# Minibinder variants against biotin carboxyl carrier protein

The target is the biotin carboxyl carrier protein of acetyl-CoA carboxylase from Alphaproteobacteria.

Target sequence: MSKIDKTDLENITLIKKELKLKNVTSVKIKKGDYEIELSSQNQPLSLNPATSVASPKNPSTNTEKIEKSPSSENIVKSPMVGVAYLSVDPSTPPYVKVGQHVKQGETLLLIEAMKTFNEVKAPKSGIVKKIIVLNSQPVEFGDDLLIFE

Starting minibinder: SNYSSSLNQSRIRYYLMYFFRKNLEEVEKILSKVEKEGVSDKKVIEELFEAFAEFSKEHKLDFSEDEIREYLKDVGYENLKKNFKIVLKRNQ

The two are predicted to dock like this:
Amino acid sequence: MSKIDKTDLENITLIKKELKLKNVTSVKIKKGDYEIELSSQNQPLSLNPATSVASPKNPSTNTEKIEKSPSSENIVKSPMVGVAYLSVDPSTPPYVKVGQHVKQGETLLLIEAMKTFNEVKAPKSGIVKKIIVLNSQPVEFGDDLLIFE
Amino acid sequence: SNYSSSLNQSRIRYYLMYFFRKNLEEVEKILSKVEKEGVSDKKVIEELFEAFAEFSKEHKLDFSEDEIREYLKDVGYENLKKNFKIVLKRNQ
């Protein structure tokens, strides 16, 4: 007796629907010797809010439409619409990291636009204070990418 | 689904850069045939397709051959060469 009946399937389907609507991360159903586990395949970044207590690294609340006022010449902005990549490929370390000293003209990251990758280079020498953009993040013209000290 | 295809096209672009980095000598040899041997862009793209398709299978990247072929045909030789130069620069 280790098979799921139609009733169990209906319950699982309902629970799956509620998981999508209620932000539940996993559900486990055990019936005798048989068990089924459902989990929402969340990205690690999506789980950050659940693990980050003191600093809500909210990707946004999003407000991503709080219009950036360029309040500092230390902000590097996207020169084009595309997808930002912090490294040249999935297995290579990022071009730069927080606290790294870079020289004017050094590549900070790539923007993939249309059919090619385009280097975004440091407009001046300095120390990377914060990397705003995430790997694989879509960006628009003028979006903040990175902040120098 | 079409969403899956669109996402795979985005992933294909980024994983092609990975293929370039892992196969620098082979890719450089293939791409240089246009200049050094007068081979057409089309033949060079076909050679890259065969190499990347094999790489994709070996690394279980879950790209269909049709997706790879469509991408490489759309990108074209000049853009592939440009992207490869970015990999060469980073790999030094």

Every structure and binding outcome described here is a computed prediction, not a measurement.

## Helices 1 and 5 along the target's strands and loops

Ser10Ala with Arg90Ala is predicted to impair binding relative to the starting design, which remains the reference. In that design, Ser10 on helix 1 only grazes the target's Tyr85. Arg90 on helix 5 lies against the target's Val88, Thr92 and Tyr95 and hydrogen bonds to the backbone of Pro93 and Pro94. The variant has no reliable pose. Alanine cannot replace arginine's reach or hydrogen bonds, so Arg90Ala is the likelier cause, though neither mutation is tested alone.

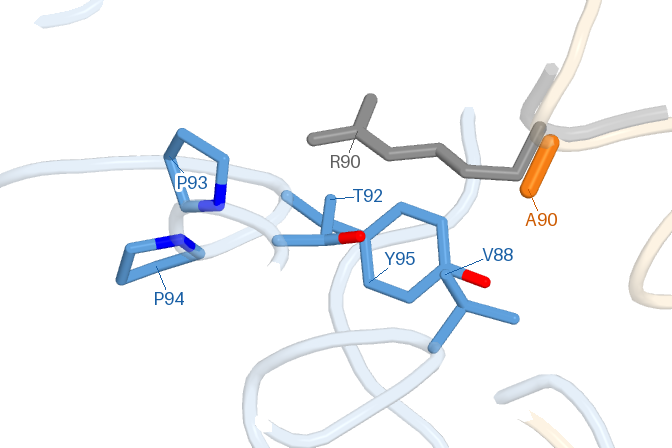
Arg90Ala near the target's Val88, Thr92, Pro93, Pro94 and Tyr95, with the old side chain gray, the new one orange and target residues blue. These views use one predicted model apiece and draw its polar contacts as dashes; the discussion ignores those that don't recur across predictions.

With Ile86Arg and Lys89Ala, both on helix 5, computed binding goes down. The reference packs Ile86 against the target's Leu110 and Phe117, while its Lys89 forms a salt bridge with the target's Glu119, close to the like-charged Lys121. The variant cannot be placed with confidence. It puts a charge where a hydrophobic patch is covered and also removes an ion pair, and either could account for the result.

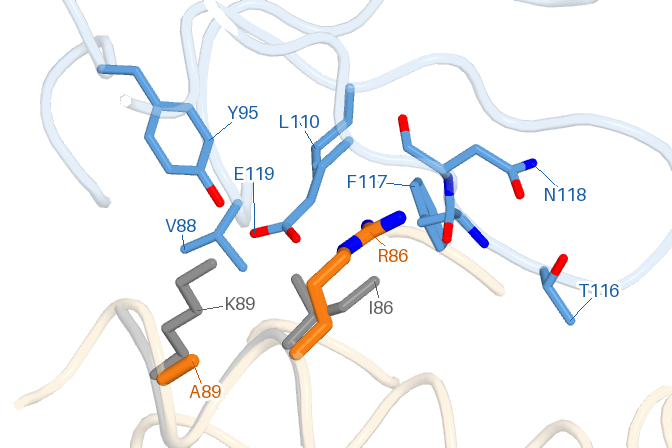
Ile86Arg and Lys89Ala, laid onto the reference pose, near target residues including Leu110, Phe117 and Glu119.

Tyr15Gln and Tyr18Gly, on helix 1, are together predicted to improve binding greatly, and this variant becomes the reference. Before, Tyr15 rests on the target's Pro90, and Tyr18 on Asp89, Pro90 and Ser91. Afterward, Gln15 merely brushes Pro90, and Gly18 brushes Asp89 and Pro90.

Other binder residues gain contacts with the target: Ser10 hydrogen bonds to Tyr85, Tyr14 packs against Ser87, and Met17 reaches Asp89. The binder's Arg90 loses its packing on Thr92. Removing the rings may let helix 1 settle more closely against this loop, but the credit cannot be divided between the mutations.

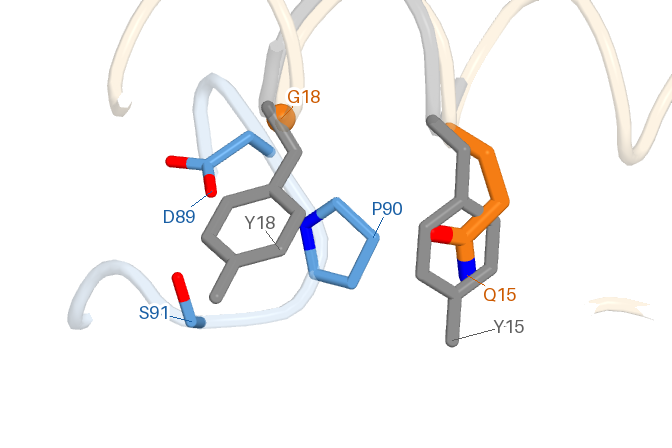
Tyr18Gly and Tyr15Gln beside the target's Asp89, Pro90 and Ser91.

## Helix 1 and its surroundings

Arg11Lys leaves computed binding about the same, and the reference is kept. Neither side chain makes a lasting contact with the target, and the positive charge is preserved. Elsewhere, the binder's Lys82 gains a hydrogen bond to the target's Asn118, while the binder's Asp74 loses its backbone hydrogen bond to the target's Lys115.

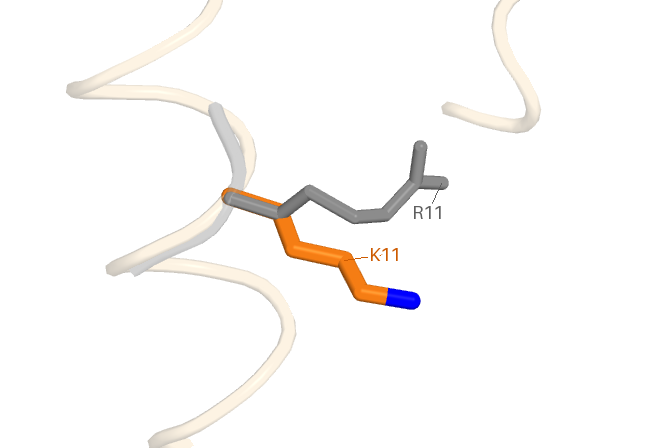
Arg11Lys, with the reference laid onto the new pose and no target residue close enough to draw.

Computed binding falls sharply with Arg13Tyr. The reference's Arg13 packs against the target's Glu112 and Phe117 and forms a salt bridge with Glu112, whereas the variant yields no dependable pose. Tyrosine offers a packing surface but no positive charge, and it is less flexible. This single mutation suggests that the site favors a long, basic side chain.

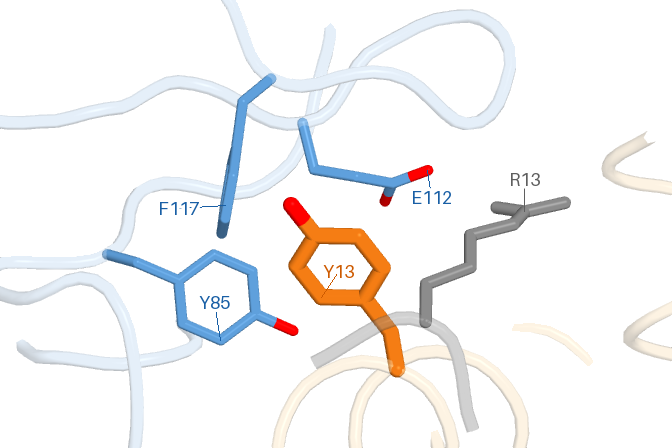
Arg13Tyr near the target's Tyr85, Glu112 and Phe117.

Gln15Trp is predicted to impair binding severely. The tryptophan packs against the target's Pro90, which the glutamine hardly reaches, so the added contact does not explain the outcome. One inference is that a large ring here interferes with how helix 1 sits against the loop, even though stacking an aromatic ring on proline is often favorable.

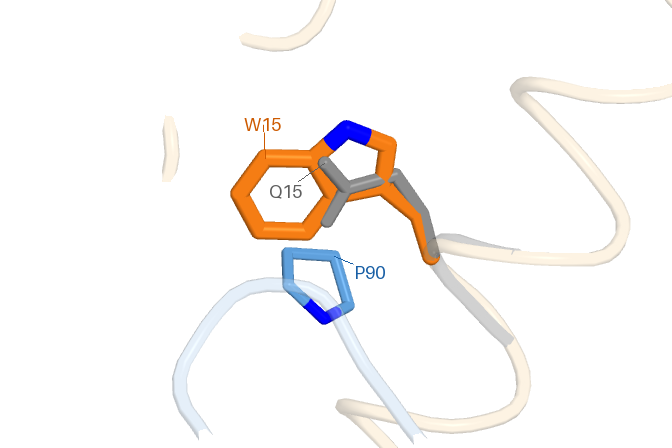
Gln15Trp beside the target's Pro90, with the reference laid onto the new pose.

## Contacts around target Lys115 and Val88

For Gln15Tyr with Val75Gln, computed binding goes far down. In the reference, Gln15 skims the target's Pro90 and Val75, on helix 4, packs against the target's Lys115. No trustworthy pose emerges for the variant. It restores a ring at position 15 and makes polar a residue that probably rests on the lysine's hydrocarbon stem, and these effects cannot be separated.

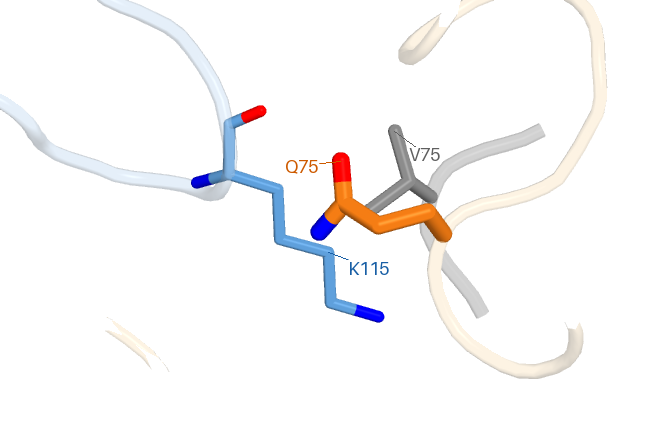
Val75Gln beside the target's Lys115.

Val87Asp, on helix 5, causes a large drop in computed binding. The binder's Val87 makes only glancing contact with the target's Val88, and the variant has no well-defined pose. That contact alone seems too small to explain the drop. Aspartate may be costly because it brings a charge next to a hydrophobic side chain, or because it destabilizes the binder's own helix.

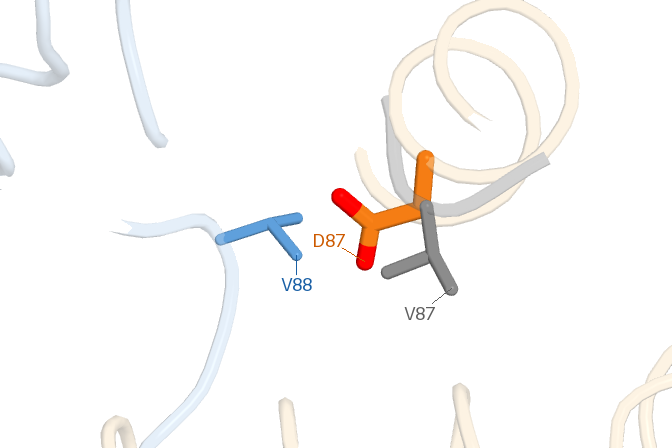
Val87Asp, laid onto the reference pose, beside the target's Val88.

## The face toward target residues 85 to 92

The pair Tyr14Phe and Gln15Asn is predicted to impair binding. The binder's Tyr14 packs against the target's Tyr85, Ser87, Val88, Asp89, Pro90 and Phe117, and hydrogen bonds to Ser87 and to the backbone of Ser87 and Asp89. Phe14 keeps most of the packing but loses the Ser87 contact and those hydrogen bonds. Asn15, like glutamine, scarcely meets Pro90.

The binder's Ser10, Met17 and Asn83 also lose contacts with the target's Tyr85, Asp89 and Phe117, respectively, although its Lys82 gains a hydrogen bond to Asn118. The missing hydroxyl is the most plausible cause, but it is not isolated.

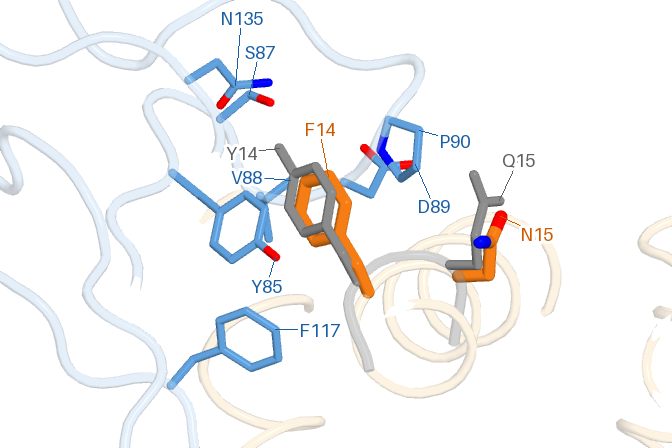
Tyr14Phe and Gln15Asn among target residues including Tyr85, Ser87, Asp89, Pro90 and Phe117.

Combining Arg13Gln with Arg21Glu sends computed binding steeply down. Both arginines form salt bridges in the reference, Arg13 with the target's Glu112 and Arg21 with its Asp89. Arg21 also hydrogen bonds to the target's Ser91 and Thr92. The variant's pose is too uncertain to read, but its chemistry suggests a reason: glutamine gives up one ion pair, and glutamate could turn the other into a repulsion.

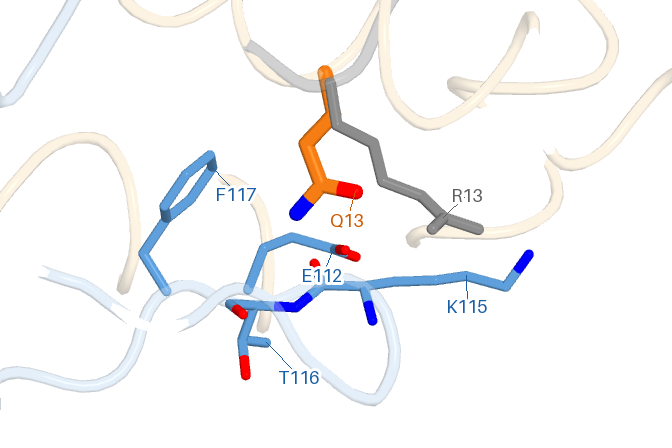
Arg13Gln near the target's Glu112, Lys115, Thr116 and Phe117.

Computed binding goes down with Gln15Tyr and Glu65Lys. Tyr15 regains its packing on the target's Pro90, while position 65 on helix 4 has no persistent target contact with either charge. The binder's Met17 loses contact with the target's Asp89, and its Ile86 gains contact with Glu119. This fits the idea that a ring at position 15 shifts helix 1, though the charge reversal may contribute too.

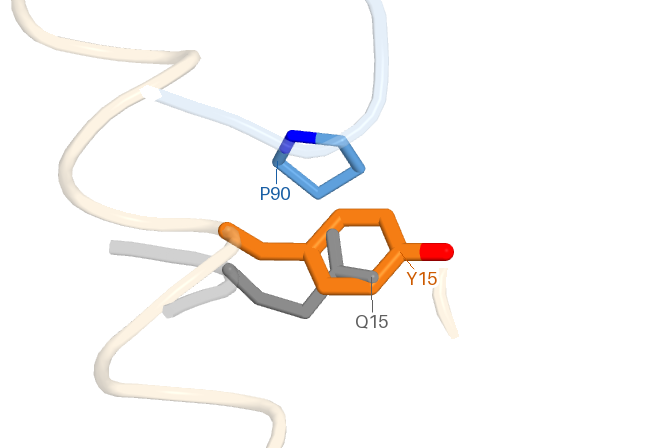
Gln15Tyr beside the target's Pro90.

## The edges of the interface

Asn8Arg is predicted to improve binding and is carried forward in the new reference. Neither residue at this helix 1 position touches the target consistently, so the contacts do not explain the gain. Arginine generally favors helices more than asparagine does, which is one possible reason.

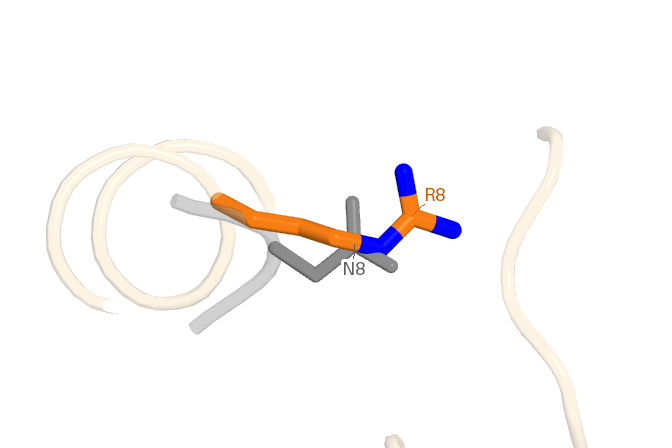
Asn8Arg, with no target residue close enough to draw.

Lys82Phe with Lys89Tyr lowers computed binding markedly. On the reference's helix 5, Lys82 lies against the target's Thr116, and Lys89 packs on and forms a salt bridge with the target's Glu119. The prediction gives the variant no firm placement. Aromatic rings are probably a poor match for these polar surroundings, although either mutation could dominate.

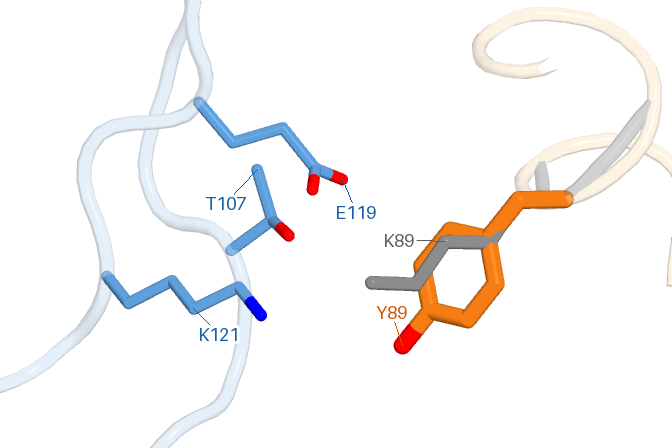
Lys89Tyr, laid onto the reference pose, near the target's Thr107, Glu119 and Lys121.

Tyr14Phe, this time with Lys89Phe, is predicted to impair binding. Phe14 preserves the tyrosine's packing partners but loses its hydrogen bonds to the target's Ser87 and Asp89. Phe89 gives up the salt bridge with the target's Glu119 and finds no stable contact instead, though it avoids the like charge of Lys121. The binder's Asn83 also stops packing on the target's Phe117. Hydrophobic surface appears not to compensate for the lost polar interactions.

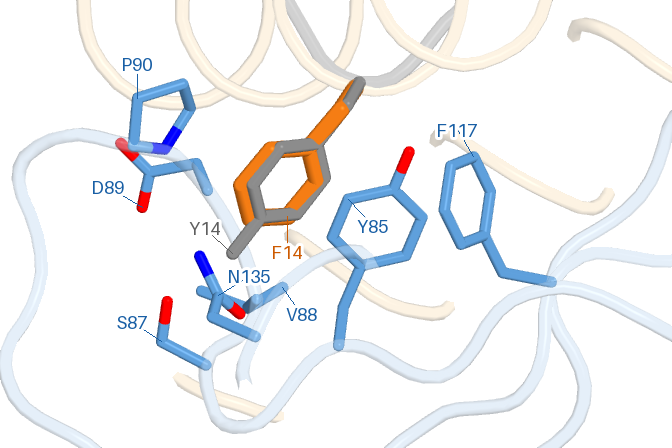
Tyr14Phe among target residues including Tyr85, Ser87, Asp89 and Phe117, with the reference laid onto the new pose.

## Packing at the helix ends and across target Phe117

With Val27Ala and Asn91Phe, computed binding goes up, and both mutations enter the reference. Position 27 on helix 2 makes no steady target contact before or after. Asn91, at the end of helix 5, makes none either, but Phe91 packs against the target's Val88 and Thr92. The binder's Arg21 loses its hydrogen bond to Thr92. The ring plausibly helps by covering nonpolar surface, though an indirect effect of Val27Ala cannot be excluded.

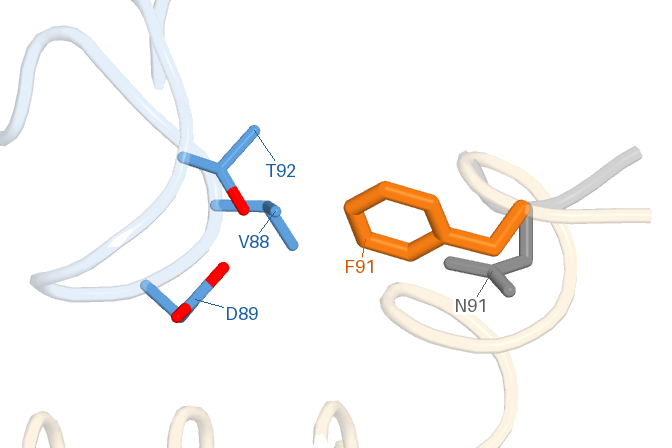
Asn91Phe near the target's Val88, Asp89 and Thr92.

Leu7Ala and Ile86Val produce little change in computed binding, so the reference stands. Ala7 loses the leucine's contact with the target's Pro138, and Val86 keeps the target's Leu110 but no longer reaches Phe117. The binder also loses Ser10's backbone hydrogen bond to Tyr85, Tyr14's packing on Ser87 and Lys82's hydrogen bond to Thr116. These contacts seem dispensable here, and position 86 tolerates a smaller hydrophobic residue in this pairing.

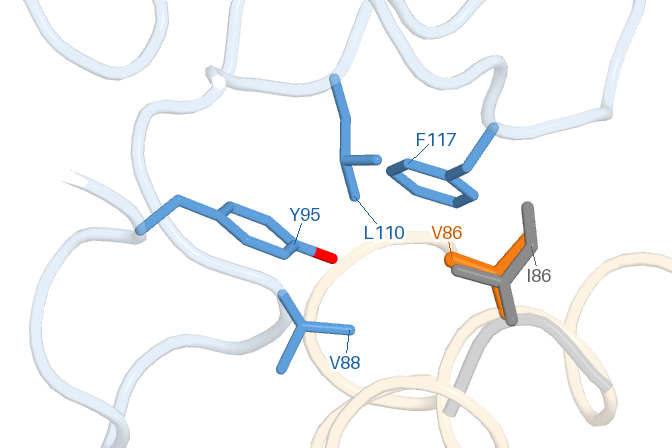
Ile86Val near the target's Val88, Tyr95, Leu110 and Phe117.

Arg13Gln with Tyr14Arg is predicted to impair binding. Gln13 still packs against the target's Glu112, Lys115 and Phe117, but trades the Glu112 salt bridge for a hydrogen bond to the Lys115 backbone. Arg14 hydrogen bonds to the backbone of the target's Ser87 and Val88, but loses packing on both, along with tyrosine's hydrogen bonds to the Ser87 side chain and Asp89 backbone.

The binder's Gln9 gains a hydrogen bond to the target's Lys115, and its Arg21 regains bonds to Asp89 and Ser91. Meanwhile its Leu7 loses the target's Pro138 and its Ser10 loses its hydrogen bonds to Tyr85. The new polar contacts apparently do not make up for the original arginine and tyrosine.

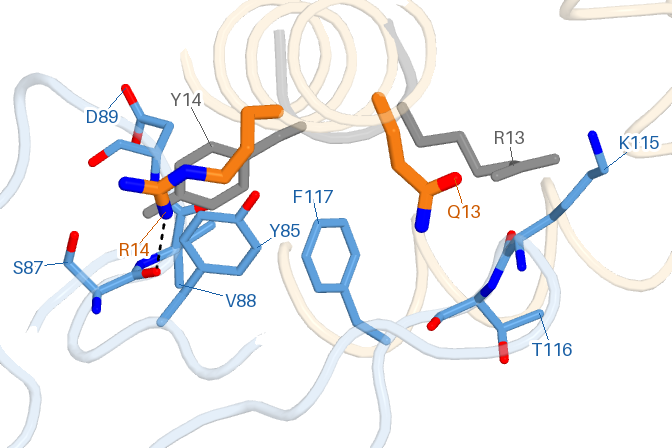
Tyr14Arg and Arg13Gln among target residues including Tyr85, Ser87, Val88, Lys115 and Phe117.

## What the target favors

The best design carries Asn8Arg, Tyr15Gln, Tyr18Gly, Val27Ala and Asn91Phe. Its computed binding is far better than that of the start, and its interface is predicted with confidence.

Final sequence: SNYSSSLRQSRIRYQLMGFFRKNLEEAEKILSKVEKEGVSDKKVIEELFEAFAEFSKEHKLDFSEDEIREYLKDVGYENLKKNFKIVLKRFQ

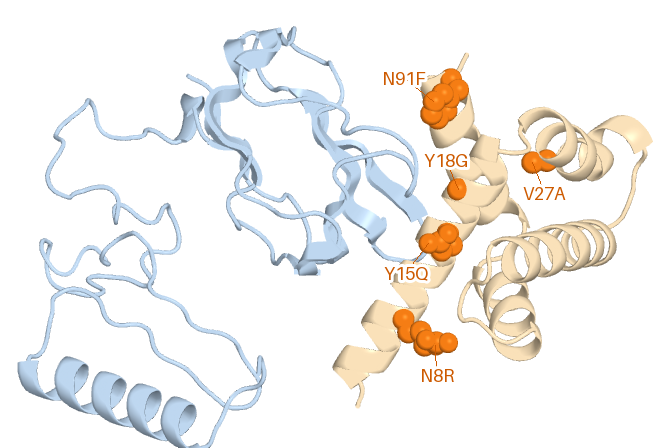
The final complex, with the target pale blue, the binder pale orange and side chains that differ from the start as orange spheres.

On binder helix 1, the predictions favor arginine at 13, paired with the target's Glu112, and tyrosine at 14, which both packs and hydrogen bonds along the target's Tyr85 to Pro90 stretch. Met17 covers the target's Val88 and Phe117. Beside the target's Pro90, glutamine at 15 with glycine at 18 is favored over the original tyrosines.

On binder helix 5, the favored design has hydrophobic residues at 86, against the target's Leu110 and Phe117, and at 87 and 91, against Val88. Polar contacts border them: Lys82 with the target's Thr116 and Asn118, Asn83 with the backbone of Lys115 and Phe117, and Lys89 with Glu119. Arg90 lies on the target's Val88 and Tyr95, while Asp74 and Val75 of helix 4 hold its Lys115.

Single mutations argue most clearly against tyrosine at binder position 13, tryptophan at 15 and aspartate at 87. With less certainty, because the mutations come in pairs, the predictions also disfavor removing the Tyr14 hydroxyl, placing an acid at 21 or a charge at 86, putting rings at 82 and 89, and trimming Arg90.